User: The target is the ribosomal silencing factor RsfS from unclassified Elusimicrobiota: MRAGPSFFRKAAVAAARGASAKKADGILVFDLTRSQGSVADYVCVMSGNSSVHLRALREAVEEELDRLELSPVHRDGMGSARWSVLDYGGLMVHILRDEDRDFYSLERLWGDARTVSWKAPRKTGRAGKK
The starting antibody Fv is: VH: EVQLVESGGGVVQPGGSLRLSCAASGFTFSQYNMHWVRQAPGKGLEWVSVILYNSGKKYYADSVKGRFSISRDDSKNSLYLQMNSLRTEDTALYYCAKREPLPSPSSSFYSVALDVWGQGTTVTVSS VL: QSVLTQPPSASGTPGQRVTISCSGSSSLFGGNPINWYQQLPGTAPKLLIYSDTDRLSGVPDRFSGSKSGTSASLAISGLQSEDEADYYCAAVDKSHRIVFGGGTKLTVL

Predicted starting complex, target first:
């Protein structure tokens, strides 16, 4: 039985935060739960500047989602050093080079979808409880 | 209805210059990557150039790099190709083409698909 | 230089199945989707198949695409006289350039 969209929203946020800690470029989370014909509920897109950076992003995402007991199907485009996809069913995570992201205009596929706010609220002295 | 109409073709001597135009209608031109593709008489298709809508980056075939310049004017829904230092081998029908981000139910990866083409404008380079 | 190789011609009779091949280097085929275009005589090309196997809306299901290793194929079943056209495969190389095959002229006998 597939987990519901609210679980995959949580997974997408966790993936985005993990990637942010590794300095991913341009992290976007698209909400496809209102989109016709979509297989995934959410898509997370991010980019980096080298093959080493892309590997670090992939590992960070995998580590966060392993804590949620999610394991991906790995898919690669243009060779694994330039574009990786982690397919969790209800969530897809795209990790690619900055220049390939621009060339393929990947976000255009989901240009009409709403985005998900994934950044944690900043802690202030008044709102800093766990 | 999406339409692309090329113009500006003609006959020119080797070493000459020509500027092609492509008028777009039926879609929000400023949100699409645009391409030029050419076809020499009796020959196959040869990709020439692309201009990206977001970054404005331009890519060229090796055969035209340094001689051709792609540009766009989003306020006029128009794509251009400035062709300098023309050679006889540049003789071709020049097509304007629109790239469409197409959903793929069978793939996680995005292809570069040219879904709408104009009818082309003919460039003849001869002495 | 990246090259996609197609046979220059193919033929069949109405009702037959015909296959048009497209081959290239492993670097061009490795993870790069293949598209197919049809060009009817005297007209601009039009997209048939994208992402190896996906038909554009309105393309009959008798057109199908496949890819394996360093080869891709366009198959046309139930061949009809209106299928007489030139067919091109295409891919994007690592330098962000579209590479077209040389084209295959399909004759319906």
């Amino acid at each position: 039985m597939r987990a519901g969209p609210s679980f995959f929203r949580k997974a997408a946020v966790a993936a985005a935060r993990g990637a942010s800690a590794k300095k991913a470029d341009g992290i976007l989370v698209f909400d496809l739960t209102r989109s016709q014909g979509s297989v995934a509920d959410y898509v997370c897109v991010m980019s980096g500047n080298s093959s080493v950076h892309l590997r670090a992003l992939r590992e960070a995402v995998e580590e966060e989602l392993d804590r949620l007991e999610l394991s991906p199907v790995h898919r690669d485009g243009m060779g694994s050093a330039r574009w990786s996809v982690l397919d969790y069913g209800g969530l897809m995570v795209h990790i690619l080079r900055d220049e390939d992201r621009d060339f393929y205009s990947l976000e255009r596929l989901w240009g009409d979808a709403r985005t998900v706010s994934w950044k944690a609220p900043r802690k202030t002295g008044r709102a800093g409880k766990k | 209805e999406v339409q692309l109409v090329e113009s500006g073709g003609g006959v020119v001597q080797p070493g000459g210059s020509l500027r092609l135009s492509c008028a777009a209608s039926g879609f929000t031109f400023s949100q699409y990557n645009m391409h030029w593709v050419r076809q020499a008489p009796g020959k196959g298709l040869e990709w020439v150039s692309v201009i990206l809508y977001n970054s404005g980056k331009k890519y060229y075939a090796d055969s035209v790099k340094g001689r051709f310049s792609i540009s766009r004017d989003d306020s006029k829904n128009s794509l251009y190709l400035q062709m300098n230092s023309l050679r006889t081998e540049d003789t071709a029908l020049y097509y304007c083409a629109k790239r469409e981000p197409l959903p793929s139910p069978s793939s996680s990866f995005y292809s570069v698909a040219l879904d709408v083409w104009g009818q082309g404008t003919t460039v003849t380079v001869s002495s | 230089q990246s090259v996609l190789t197609q046979p220059p011609s193919a033929s069949g009779t109405p009702g037959q199945r015909v296959t048009i091949s497209c081959s290239g280097s492993s670097s061009l085929f490795g993870g790069n989707p293949i598209n197919w275009y049809q060009q009817l005589p005297g007209t601009a090309p039009k997209l048939l198949i994208y992402s190896d196997t996906d038909r554009l809306s309105g393309v009959p299901d008798r057109f199908s695409g496949s890819k394996s290793g360093t080869s891709a194929s366009l198959a046309i079943s139930g061949l009809q006289s209106e299928d007489e056209a030139d067919y091109y495969c295409a891919a994007v190389d690592k330098s962000h350039r579209i590479v077209f095959g040389g084209g295959t002229k399909l004759t319906v006998l």
Where do they meet?

Expert: At a largely helical stretch of the target, E99 to L109, and neighboring strands bearing R75, W83 and V85. Antibody residues are marked VH or VL and numbered sequentially along each chain; unmarked residues are the target's. All structures and outcomes here are computed, not measured.

User: What happens with VL G31F and VL H96A?

Expert: VL G31 grazes G77 and M78, while VL H96 rests against E99 and F103 and hydrogen-bonds to D100. Computed binding goes down sharply, with no reliable pose. Added bulk or the lost ring could be responsible.

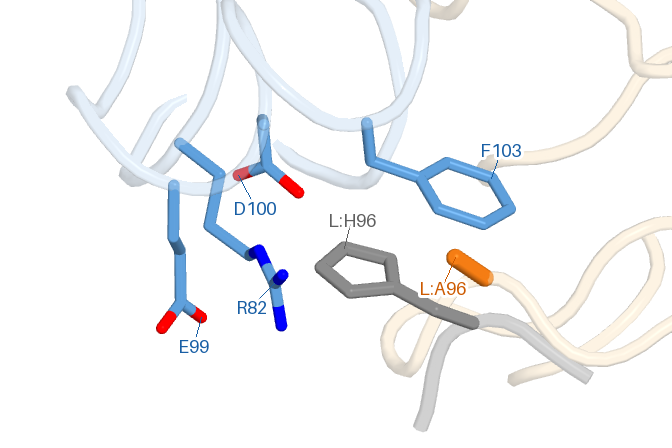
VL H96A, overlaid on the earlier pose near E99, D100 and F103, with the old side chain gray, the new orange and target residues blue. The close-ups each come from a single predicted structure, whose polar contacts are dashed; a bond that most other predictions lack is treated as absent in the text.

User: And VH P101D?

Expert: This CDR-H3 proline lies against R108 and L109. The predicted effect is negative. Aspartate forms a salt bridge with R108, but burying a charge beside L109 may cost more than that returns.

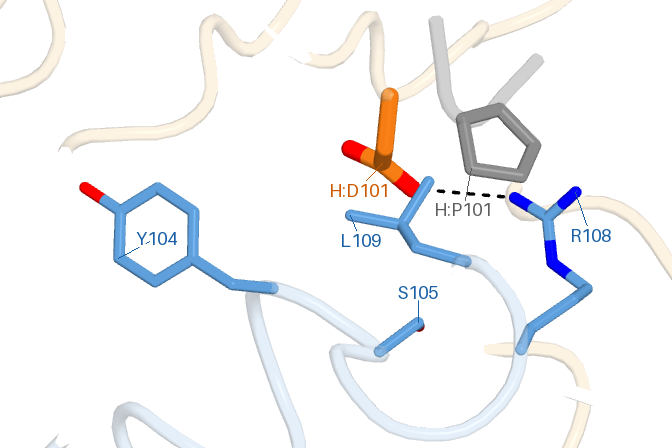
VH P101D beside R108 and L109.

User: VH R99H with VL H96K?

Expert: VH R99 hydrogen-bonds to the F103 backbone, and VL H96 meets its side chain. This candidate is a far poorer predicted binder, with an uncertain pose. Both mutations may disturb the fit around F103.

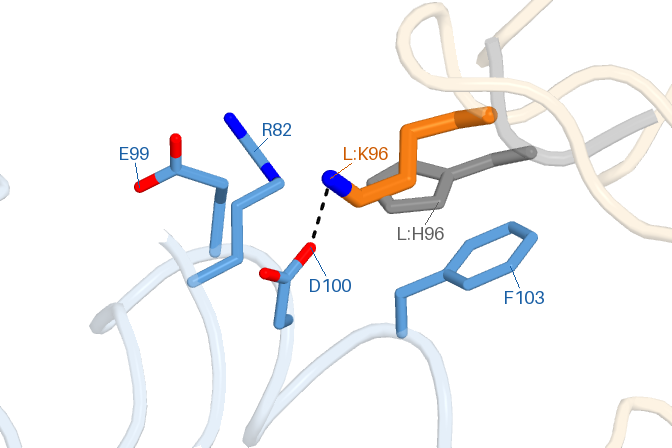
VL H96K near E99, D100 and F103.

User: VH L52M with VH L102I?

Expert: VH L52 contacts D102 and F103; VH L102 only brushes L109. The pair is expected to reduce affinity. Isoleucine remains peripheral, while methionine keeps F103 but loses D102, perhaps fitting less snugly.

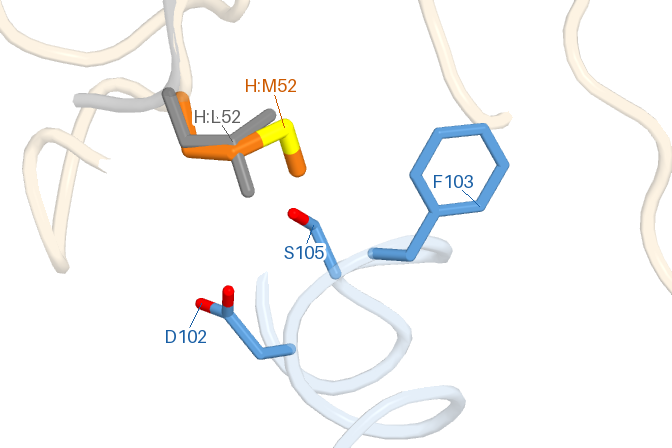
VH L52M beside D102 and F103.

User: VH V50T and VH Y59G?

Expert: VH Y59 leans on F103, which VH V50 just reaches. Computed binding goes down. Neither replacement holds a steady target contact, and new backbone hydrogen bonds elsewhere apparently cannot offset the lost nonpolar cover.

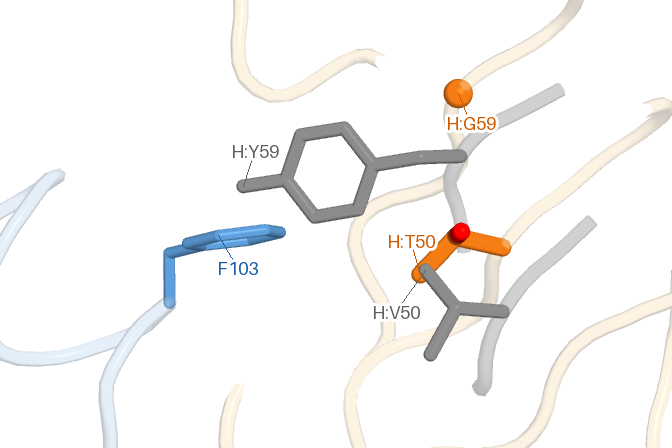
VH Y59G and VH V50T near F103.

User: VH S108P plus VL H96F?

Expert: VH S108 sits on V85, and VL H96 touches E99, D100 and F103. The predicted effect is positive, making this the current lead. Proline reaches M92 as well as V85, phenylalanine lies against all of histidine's partners, and VH Y59 gains a hydrogen bond to E99. Extra nonpolar packing probably helps, though the mutations' shares cannot be separated.

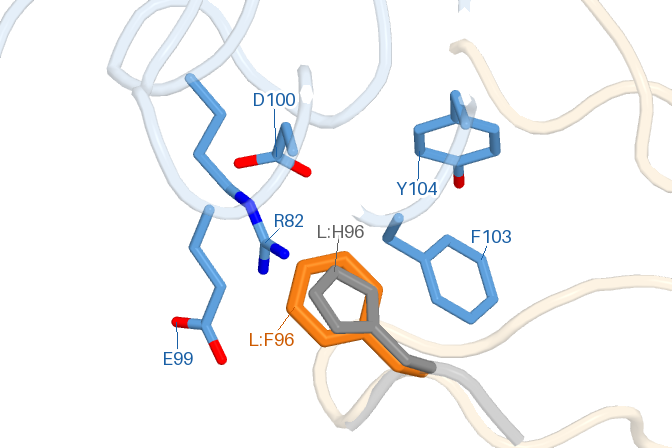
VL H96F among E99, D100 and F103.

User: VH Y53F, VH V112F and VL N32L?

Expert: The original residues touch R108, the F103–Y104 pair and, faintly, M78, respectively. Computed binding goes down steeply, and the model cannot place the antibody with confidence. Crowding at VH 112 is one possible cause.

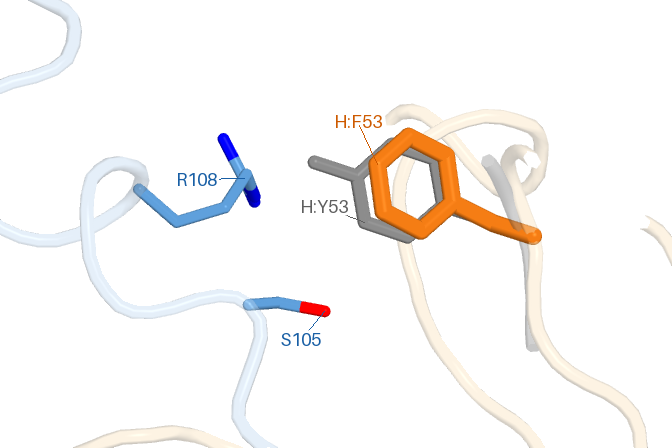
VH Y53F, overlaid on the earlier pose near S105 and R108.

User: VH F109Y with VL V92L?

Expert: VH F109 nestles among R75, D76, G77, W83 and V85; VL V92 touches F103. The candidate is a poorer predicted binder. Leucine adds Y104, and tyrosine hydrogen-bonds to the W83 backbone but loses R75 and G77. Accommodating the hydroxyl may shift a well-seated ring.

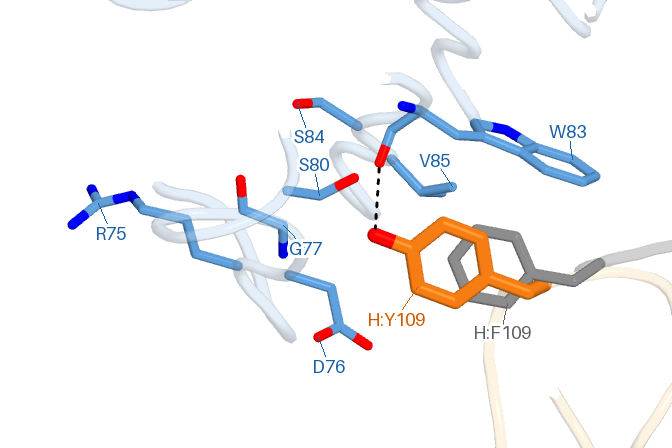
VH F109Y among R75, D76, G77, W83 and V85.

User: VH L52N alone?

Expert: Here the leucine against D102 and F103 is the only residue replaced. This is expected to reduce affinity greatly, and no dependable pose emerges. A polar amide is probably a poor substitute beside the F103 ring.

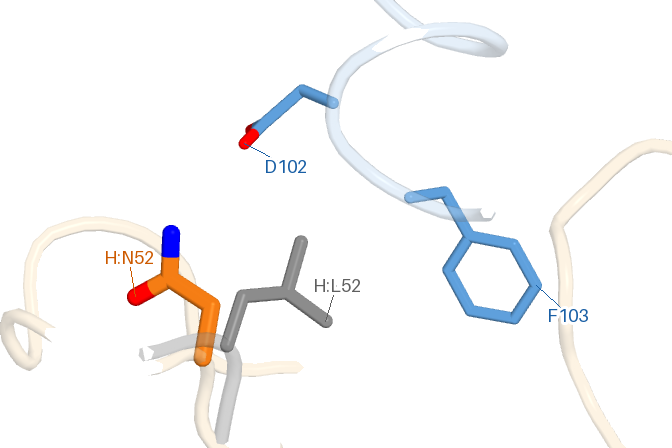
VH L52N, overlaid on the earlier pose near D102 and F103.

User: And VH P101V?

Expert: This again replaces the proline against R108 and L109. Computed binding goes up, and valine joins the current lead. It touches only L109, while VH N33 gains a hydrogen bond to the F103 backbone and VH Y59 leaves F103. Unlike aspartate, valine keeps the spot nonpolar, and it may let the loop settle differently.

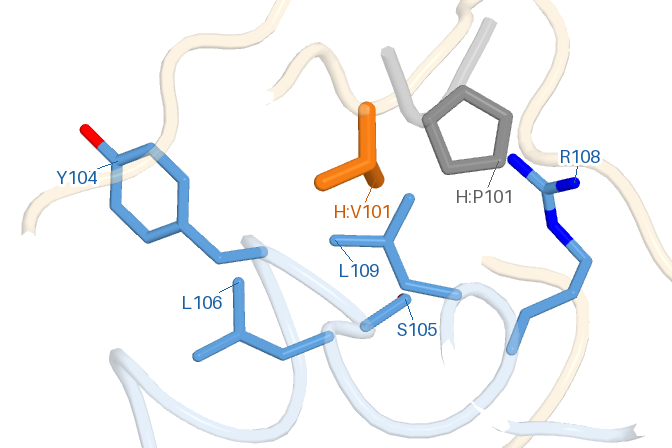
VH P101V beside R108 and L109.

User: VH F109E with VL F96H?

Expert: VH F109 occupies the patch around W83 and V85, and VL F96 covers E99, D100 and F103. The predicted effect is strongly negative, with the pose in doubt. Histidine is tolerated in the starting design, so the likelier cause is glutamate, a charge near D76 in place of a ring.

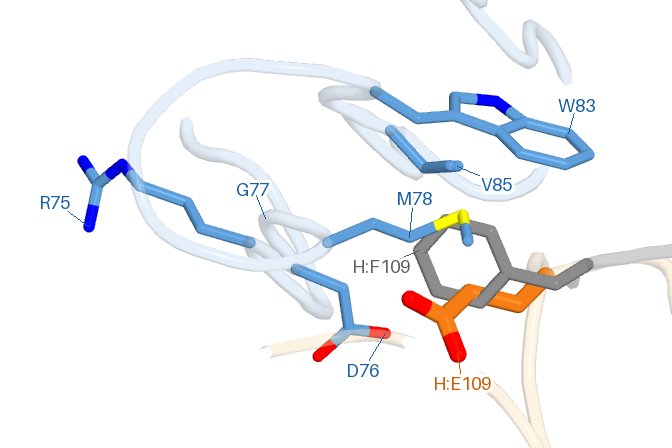
VH F109E near R75, D76, W83 and V85.

User: VH L52P, VH N54H and VH S55T?

Expert: In CDR-H2, VH L52 contacts D102 and F103, VH N54 skims D102, and VH S55 hydrogen-bonds to it. The result is a much poorer predicted binder without a trustworthy pose. Proline could distort the loop, but its effect is not isolated.

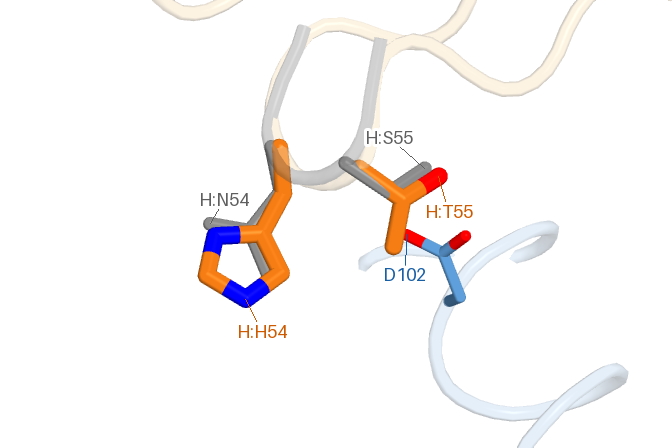
VH N54H and VH S55T, overlaid on the earlier pose near D102.

User: VH L52N, VH R99M and VH Y110V?

Expert: VH L52 and VH R99 both engage F103, while VH Y110 spans W83, H94, L106, L109 and W110. Computed binding goes down heavily. Asparagine hydrogen-bonds to the F103 backbone, methionine moves to Y104, and valine retains only W83. Hydrogen bonds to D102, S105 and R108 vanish elsewhere. VH L52N, damaging alone, probably contributes.

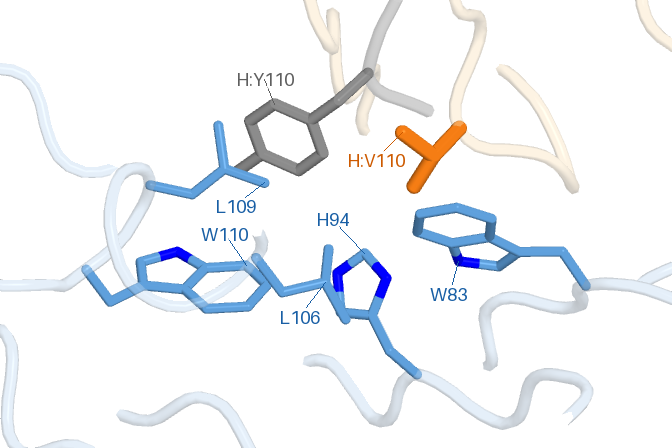
VH Y110V near W83, H94, L106, L109 and W110.

User: VH S55R, VH Y59R and VH R99F?

Expert: These residues hydrogen-bond to D102, E99 and the F103 backbone, respectively. The combination is expected to reduce affinity severely, and its placement is unresolved. Arginines suit acidic neighbors in principle, but the new side chains may not fit.

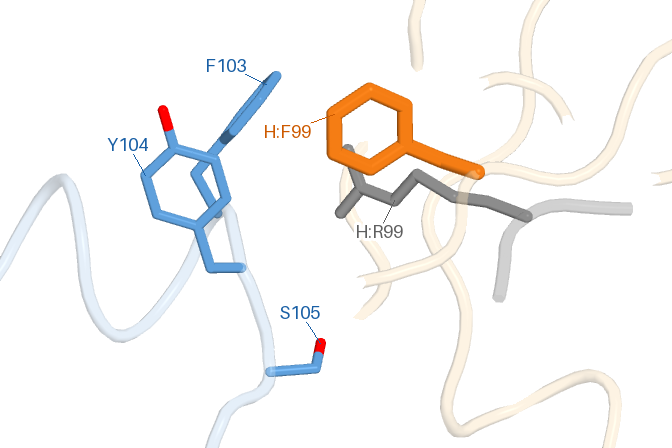
VH R99F near F103, Y104 and S105.

User: VH N54K, VH R99M and VH Y110P?

Expert: VH N54 lightly touches D102, VH R99 holds F103, and VH Y110 spreads from W83 to L109. This candidate is a better predicted binder and becomes the current lead. Lysine forms a salt bridge with E107, despite nearby R101's like charge. Methionine lies against F103, proline keeps W83 and L109, and VH Y53 gains hydrogen bonds to S105 and R108. The salt bridge and a stiffer CDR-H3 may both help. VH R99M also appears in a losing candidate, so its own effect is unclear.

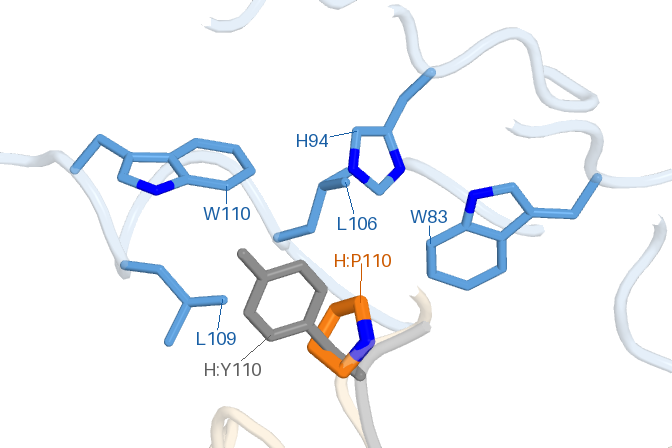
VH Y110P near W83, L106 and L109.

User: VH K57R with VL F96Y?

Expert: VH K57 sits at the fringe of E99 and D102; VL F96 covers E99, D100 and F103. Computed binding is essentially unchanged, so the current lead stays. Arginine forms a salt bridge with D102, and tyrosine adds hydrogen bonds to R82 and D100. These may merely replace bonds to water.

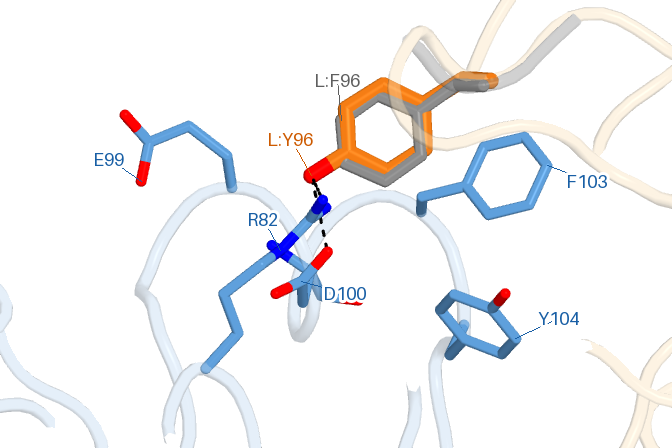
VL F96Y among R82, E99, D100 and F103.

User: Which design comes out best overall?

Expert: The one carrying VH N54K, VH R99M, VH P101V, VH S108P, VH Y110P and VL H96F. It is a far better predicted binder than the start, with a confidently modelled interface.
Its sequence is: VH: EVQLVESGGGVVQPGGSLRLSCAASGFTFSQYNMHWVRQAPGKGLEWVSVILYKSGKKYYADSVKGRFSISRDDSKNSLYLQMNSLRTEDTALYYCAKMEVLPSPSSPFPSVALDVWGQGTTVTVSS VL: QSVLTQPPSASGTPGQRVTISCSGSSSLFGGNPINWYQQLPGTAPKLLIYSDTDRLSGVPDRFSGSKSGTSASLAISGLQSEDEADYYCAAVDKSFRIVFGGGTKLTVL

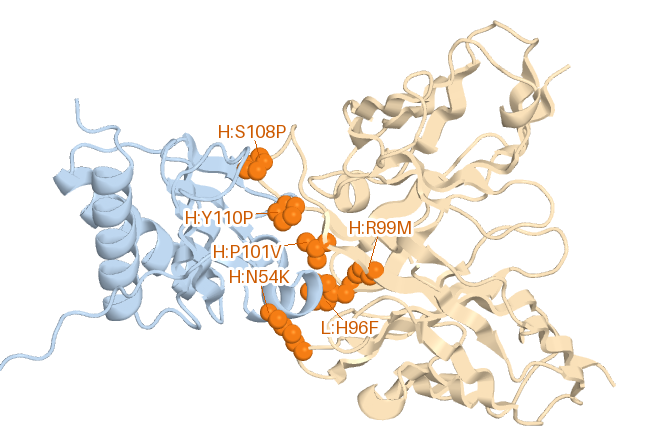
The final complex, with the target pale blue, the binder pale orange and side chains that differ from the start as orange spheres.

User: What does this target want from a binder?

Expert: The predictions favor nonpolar cover around F103, from leucine at VH 52, methionine at VH 99, valine at VL 92 and an aromatic ring at VL 96. On the strands they favor phenylalanine at VH 109, flanked by prolines that reach V85, M92 and W83. Against L109, valine is preferred at VH 101. Polar partners complete the interface: VH S55 for D102, VH K54 for E107, VH Y53 for S105 and R108, and VH E100 for R108.

They disfavor asparagine at VH 52 and aspartate at VH 101. Less certainly, since those mutations come in groups, they argue against replacing VH F109, enlarging VH V112, or putting alanine or lysine at VL 96. A new salt bridge or hydrogen bond does not by itself ensure better predicted binding.